A tryptophan stands on one of the helices of this binding site, offering a partner both a broad aromatic face and a ring NH that can donate a hydrogen bond. Around it lie aliphatic side chains, a glutamine and several acidic residues. The target is a phosphotyrosine protein phosphatase I domain-containing protein from Bacillaceae, and its partner is a 74-residue minibinder. All structures and effects described here are predictions from models, and none has been checked by experiment.

Target sequence: MNKTVYFLSSSQQRSLMAEAWAEKLDVSDWSFKSAGWVADGRAEFSVLAMKELCIDISSFPLSRIEMKELGDASVIVAIQDREYDDKIELPSELEEKVIYWNLPNPRKRAATLIEEWVHYQEICDEIAMKVKDLEHLLPQLH

Starting binder sequence: LSELLKNPEGAIKSFEKTLAAAGKETQSWKLFEAAVEEIRNSDDLEEIDSLLIELEKASKATAAFHKRVQAFKQ

This is the structural model for those sequences.
């Protein structure tokens, strides 16, 4: 029986990146999923950034938050830009298992196309680092 | 205005070296090519300066991106 880490981000783009990176971890007792709370669709630059790393997220399903799935998860990782994302509202009984990552939303912070692409590259790198750190944390959790 | 305007073609050549090393099939390369075309067809010094500054940022971000991701895969 695998324990689940559930990644959440506004439109499920940063959380898709996190899910894809997490699937590369050497943690056999864990499964990974992602969802979003705003219906914005798939961002082309998130797909392109991951494709440059030979990771194809274009076929990952886009999912809305379902409370039963969050209740069943062992860890919830809420990825949000504190300044520009719509605030996620989670039931208080779930807070014990929520980890918050304050990470920029590239779609909301760029004035030009080049700047937007730079933000997607940077967020992809930052997520890879945070997922790598998570690998150390997971064996210590129930 | 930035120091990049003192030698725009030299700056472009420097960015080209960095971005080509990451791969010419990348989104960074496609954006570089489009920006260079805009620079070379522009008479607007502020537009040229802005594009050169953006290309400098993109070149640094692309180099860091490739290095960091390779470290993660190991």
């Amino acid at each position: 029986m695998n324990k689940t880490v559930y990644f959440l981000s506004s439109s499920q783009q940063r959380s898709l990146m996190a899910e894809a990176w997490a699937e590369k971890l050497d943690v056999s007792d864990w499964s990974f999923k992602s969802a979003g709370w705003v219906a914005d669709g798939r961002a082309e630059f998130s797909v392109l950034a991951m494709k440059e790393l030979c990771i194809d997220i274009s076929s990952f399903p886009l999912s809305r938050i379902e409370m039963k799935e969050l209740g069943d998860a062992s860890v919830i990782v809420a990825i949000q830009d504190r300044e520009y994302d719509d605030k996620i509202e989670l039931p208080s009984e779930l807070e014990e298992k929520v980890i918050y990552w304050n990470l920029p939303n590239p779609r909301k912070r760029a004035a030009t196309l080049i700047e937007e692409w730079v933000h997607y590259q940077e967020i992809c790198d930052e997520i890879a680092m945070k997922v790598k750190d998570l690998e150390h944390l997971l064996p210590q959790l129930h | 205005l930035s120091e990049l305007l003192k030698n725009p073609e030299g700056a472009i050549k420097s960015f080209e070296k960095t971005l080509a090393a990451a791969g010419k099939e990348t989104q960074s390369w496609k954006l570089f090519e489009a920006a260079v075309e805009e620079i070379r067809n522009s008479d607007d010094l502020e537009e040229i300066d802005s594009l050169l500054i953006e290309l400098e940022k993109a070149s640094k971000a692309t180099a860091a991106f490739h290095k960091r991701v390779q470290a993660f895969k190991q």

The binder's second helix brings Q27, S28 and L31 against that tryptophan, target W117. Its third helix runs across the site, from E54 beside target T112 to F72 beside target W21. Each design is made from the template, meaning the best binder so far, and is compared with it.

The first design carries F72E. Near the end of the binder's third helix, F72 rests against target W21, A128 and K132. Evaluated for its effect on binding, the edit is predicted to be neutral, and the template stays as it is. The glutamate keeps only the contact with W21, which suggests that the ring's contacts with A128 and K132 add little here.

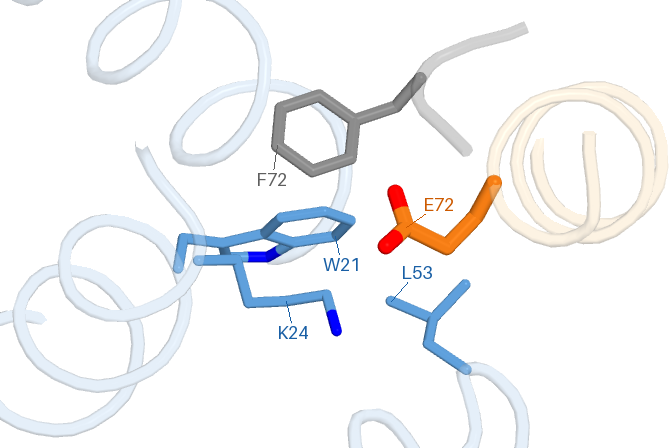
F72E near target W21, K24 and L53, with the old binder laid onto the new pose; the old side chain is gray, the new one orange and the target's residues blue. Here and below, any dashes link polar atoms that lie close in one sampled model; a bond that most other predictions lack is treated as absent in the text.

S28K replaces a serine in the binder's second helix that hydrogen-bonds to target W117 and Q121. The edit is flagged for a large predicted loss of affinity and is set aside. The lysine lies along target L48, E52 and W117 and forms a salt bridge with E52, but the serine's hydrogen bonds are gone. Other contacts shift too: binder T26 leaves E52 and Q27 leaves W117, while binder L19 and A58 meet W117. The long side chain probably disturbs the fit more than a salt bridge can repay.

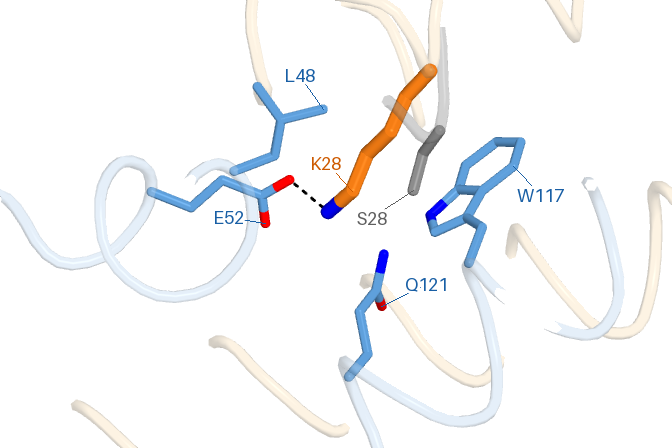
S28K with target L48, E52, W117 and Q121, the old binder laid onto the new pose.

F72S puts a small polar residue in place of the ring that touches target W21, A128 and K132. What it produces in the model is essentially unaltered binding, and the template is retained. The serine makes no lasting contact with the target, so the phenylalanine appears dispensable.

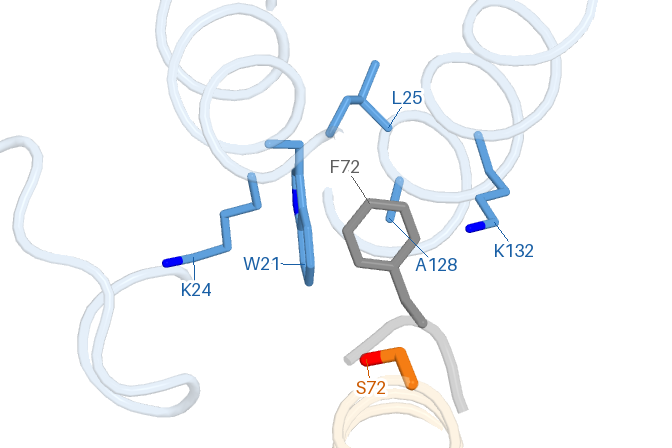
F72S with target W21, K24, L25, A128 and K132.

E54Q turns an acid into an amide in the binder's third helix, where E54 hydrogen-bonds to the target loop residue T112 and touches I114. If this edit were made, binding would be expected to improve, and the design becomes the template. Q54 keeps those interactions and also reaches target E115. Removing a negative charge beside that glutamate may help in this setting.

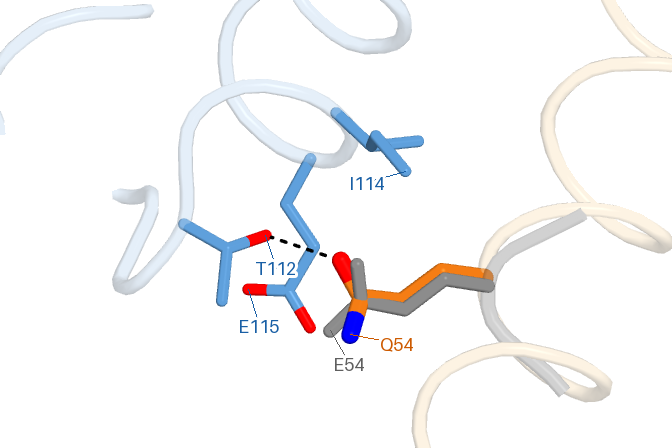
E54Q with target T112, I114 and E115.

A58L enlarges a residue one turn farther along the same helix, where the alanine only grazes target I114, V118 and Q121. The computed verdict on binding is favorable, and L58 joins Q54 in the template. The leucine settles against I114 and V118, and binder A61 now meets V118 as well, although Q54 loses touch with target E115. The likely explanation is that a larger aliphatic side chain covers a hydrophobic patch that a methyl group can scarcely reach.

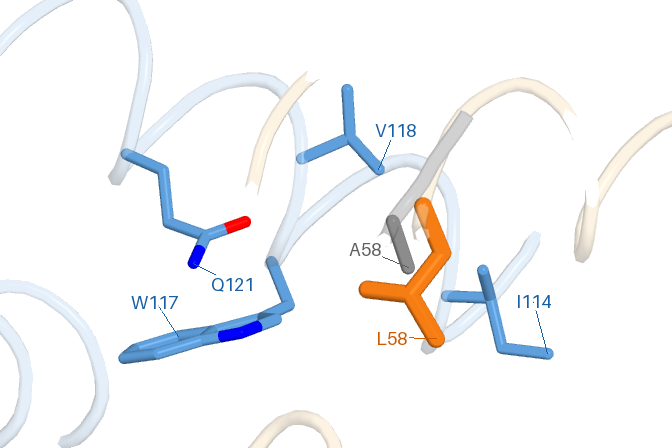
A58L with target I114, W117, V118 and Q121.

Q27E introduces a charge where binder Q27 lies against target F45 and W117 and makes a backbone hydrogen bond with target E52. The prediction flags no real change in affinity, and the edit is not kept. E27 preserves these interactions and also touches target L48. Its similar shape, and a hydrogen bond that runs through the backbone, probably account for the tolerance.

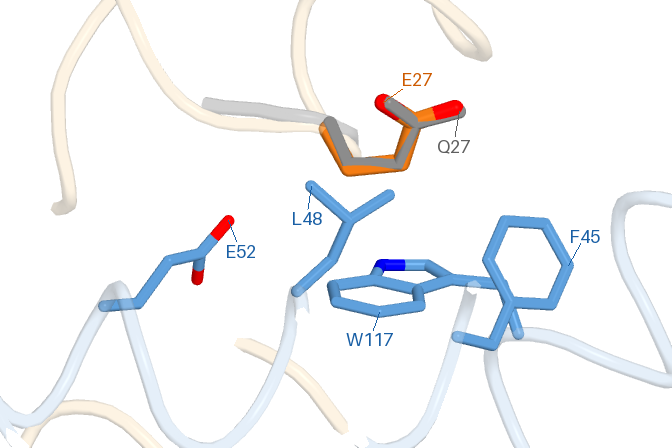
Q27E with target F45, L48, E52 and W117.

L31Q places an amide in the second helix, where the binder's leucine contacts target L113, I114 and W117. The modelled result is binding of about the same strength, so L31 stays. The glutamine still lies against I114 and W117 and hydrogen-bonds to the backbone of L113, while binder R68 picks up target M129. The new polar bond may offset the loss of hydrophobic surface.

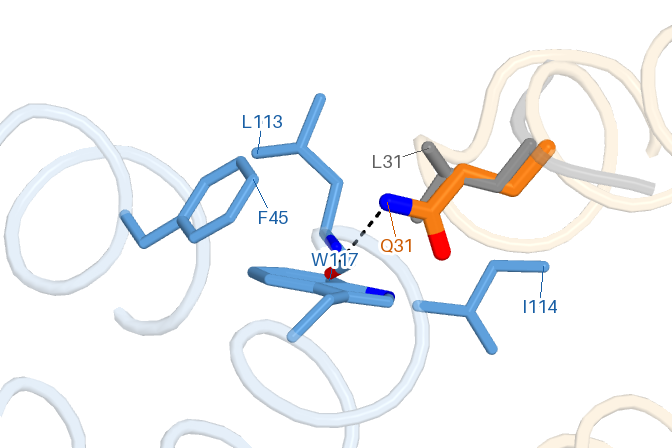
L31Q with target F45, L113, I114 and W117.

Q54E returns the acid to a template that now contains L58, and in which Q54 hydrogen-bonds to target T112 and touches I114. With this edit, predicted binding would be much as it was, and Q54 remains. The glutamate keeps the same partners but sits close to the like charge of target E115. The amide's earlier advantage thus seems to depend on its surroundings, perhaps because its contact with E115 is already absent once L58 is present.

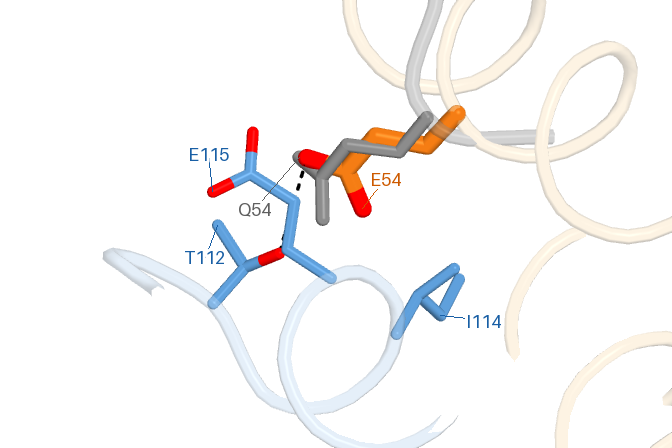
Q54E with target T112, I114 and E115.

S28Y exchanges the binder's serine, hydrogen-bonded to target W117 and Q121, for a residue that carries its hydroxyl on an aromatic ring. Assessed for binding, it is predicted to be strongly unfavorable, and the template keeps serine. The tyrosine presses against target E52, W117 and Q121 without reproducing the hydrogen bonds, and binder A61 parts from target V118. A hydroxyl held so far from the backbone presumably cannot reach the same partners in a useful geometry.

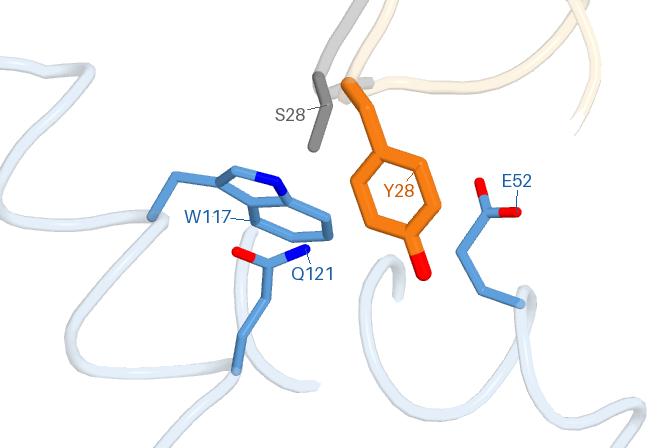
S28Y with target E52, W117 and Q121.

V69I adds a carbon to a third-helix residue that touches target W21 and L53. It is flagged as making little difference to predicted affinity and is not carried forward. The isoleucine retains W21 but loses L53. Binder R68 gains target W21 and A128, and binder F72 makes a backbone hydrogen bond with target K132, while binder A61 leaves target V118. These gains and losses seem to cancel.

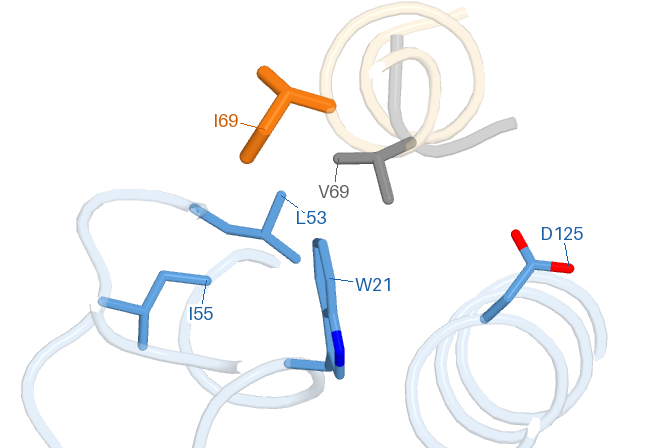
V69I with target W21, L53, I55 and D125.

Q54I substitutes a branched hydrocarbon for the binder amide that hydrogen-bonds to target T112 and rests on I114. What the edit produces is weaker predicted binding, so the template is unchanged. The isoleucine touches target I114 and E115 but loses T112 altogether, and binder A61 again separates from target V118. Since glutamine and glutamate both bond to T112, the missing hydrogen bond is a plausible cause.

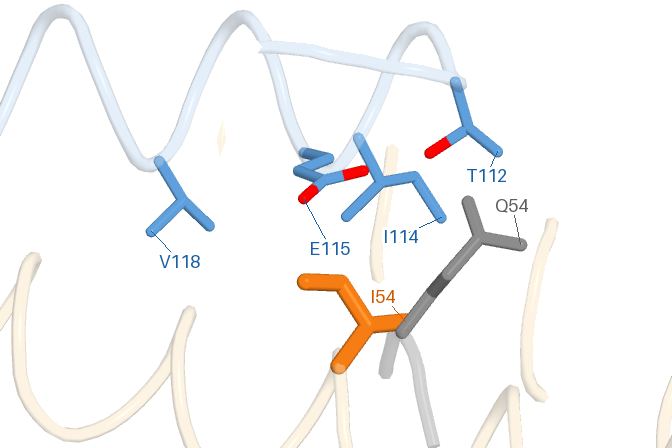
Q54I with target T112, I114, E115 and V118.

L58V shortens the binder side chain that covers target I114 and V118. If it were made, binding would be expected to stay about the same, and leucine is retained. Valine reaches both residues, while binder K57 forms a salt bridge with target E115 and binder R68 meets target M129. The patch appears to accept either aliphatic residue, though the added contacts could be compensating for the smaller size.

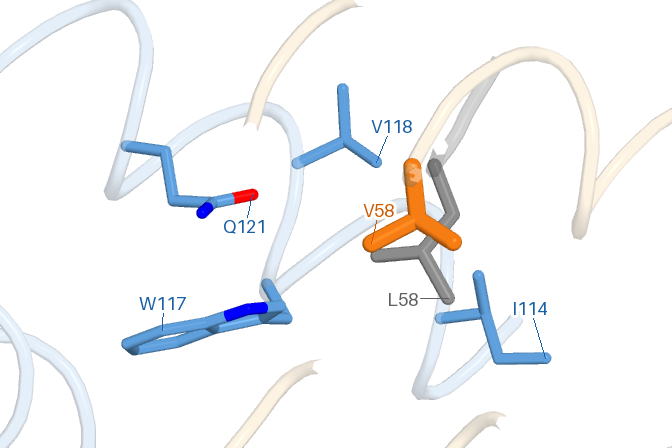
L58V with target I114, W117, V118 and Q121.

F72S is now applied to the template containing Q54 and L58, in which the ring touches target W21, K24, L25, A128 and K132. The computed call on binding is neutral, and the edit is not adopted. Once more the serine has no persistent partner. Even this wider spread of phenylalanine contacts seems to contribute little, a reminder that touching the target need not mean stabilizing the complex.

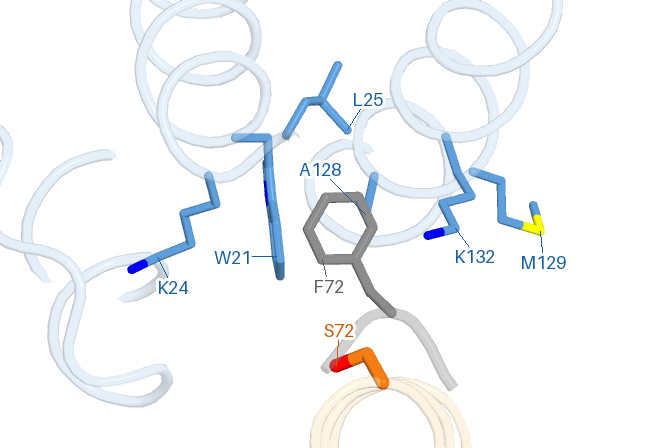
F72S with target W21, K24, L25, A128, M129 and K132.

S28M sets a flexible, uncharged side chain where the binder's serine hydrogen-bonds to target W117 and Q121. The model flags a large drop in affinity, and the serine stays. Methionine leans on target E52 and W117 without those bonds, while binder L58 loses target I114 and binder F65 loses target A49. Charged, aromatic and flexible nonpolar replacements all fare badly, which points to a need for serine's small size, its hydrogen bonds or both.

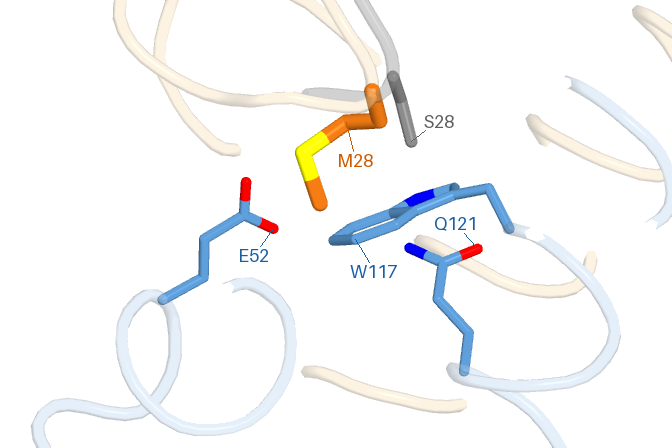
S28M with target E52, W117 and Q121.

I53E places an acid at a position in the binder's third helix where the isoleucine has no sustained contact with the target. It yields essentially the same predicted binding, and the template stands. The glutamate does not engage the target either, as expected of a position outside the interface.

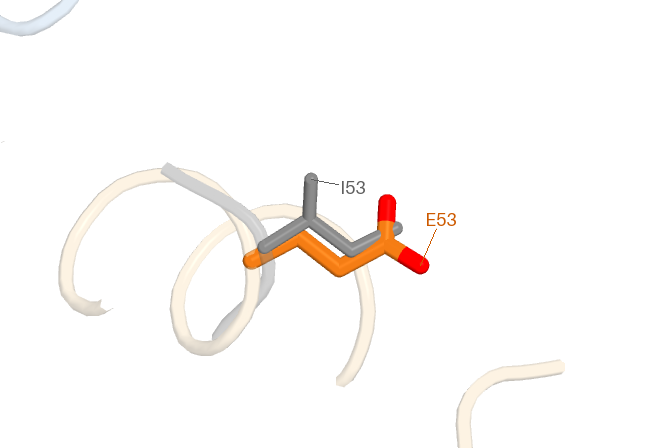
I53E on the binder, with no target residue near enough to be drawn.

F72E is likewise applied to the template containing Q54 and L58, replacing the ring that lies against target W21, K24, L25, A128 and K132. If the edit were made here, binding is predicted to improve, and this design becomes the template. E72 touches target W21 and L53, and binder R68 gains W21. The end of the helix may sit better as a result, but the glutamate shows no salt bridge, and the contacts do not fully explain why an edit that is neutral in the starting binder helps here.

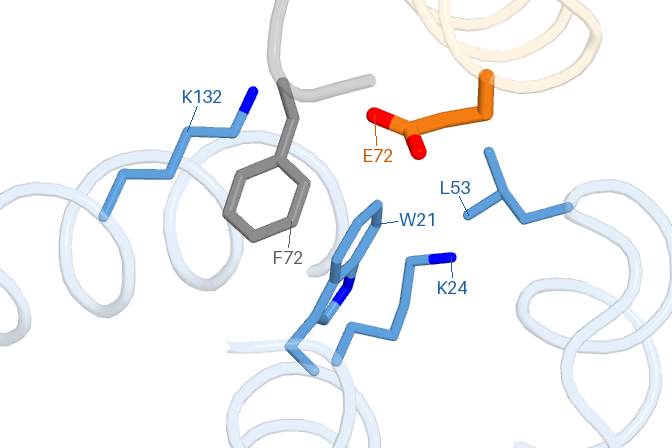
F72E with target W21, K24, L53 and K132, the old binder laid onto the new pose.

Q27K brings a positive charge to the binder position where glutamine contacts target F45, L48 and W117 and makes a backbone hydrogen bond with E52. Its effect on binding is predicted to be neutral, so Q27 is kept. Lysine reproduces all of these interactions. With amide, acid and amine all accommodated, the position probably works through its backbone and the hydrocarbon stem of its side chain.

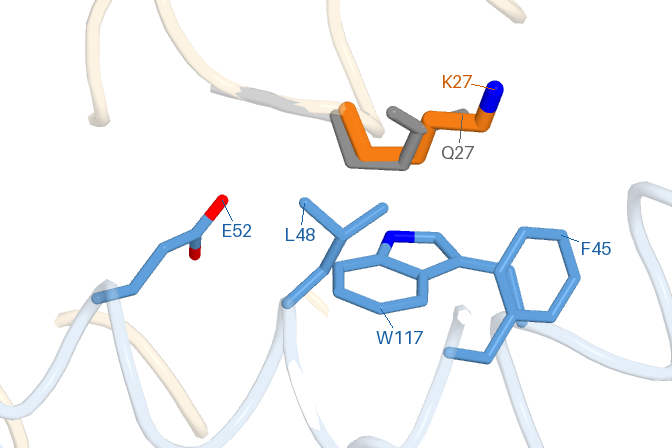
Q27K with target F45, L48, E52 and W117.

The best design of the series is E54Q/A58L/F72E. It is predicted to bind far better than the starting binder, and its interface is modelled with confidence.

Final binder sequence: LSELLKNPEGAIKSFEKTLAAAGKETQSWKLFEAAVEEIRNSDDLEEIDSLLIQLEKLSKATAAFHKRVQAEKQ

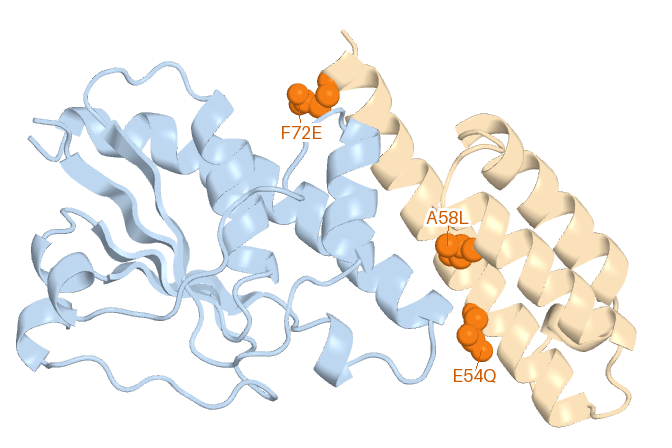
The whole final complex, with the target in pale blue, the binder in pale orange and the side chains that differ from the start as orange spheres.

Against this target, the predictions favor above all a serine at binder position 28, hydrogen-bonded to target W117 and Q121. They also favor an aliphatic residue larger than alanine at 58, leucine or valine, to cover target I114 and V118, and a polar residue at 54 that can bond to target T112, with glutamine matching or bettering glutamate. At 72 an aromatic ring is unnecessary, and glutamate is preferred once Q54 and L58 are present.

The rest of the third helix completes the modelled interface. Binder T62 hydrogen-bonds to target Q121, binder F65 nestles among target A49, E52, L53, Q121 and C124, and binder R68 forms a salt bridge with target D125, although no edit tests these residues. Binder positions 27, 31, 53 and 69 tolerate the replacements tried. What the predictions disfavor is alanine at 58, a hydrocarbon at 54 that gives up the bond to the target's loop, and most strongly a long or bulky side chain at 28, whatever new contacts it brings.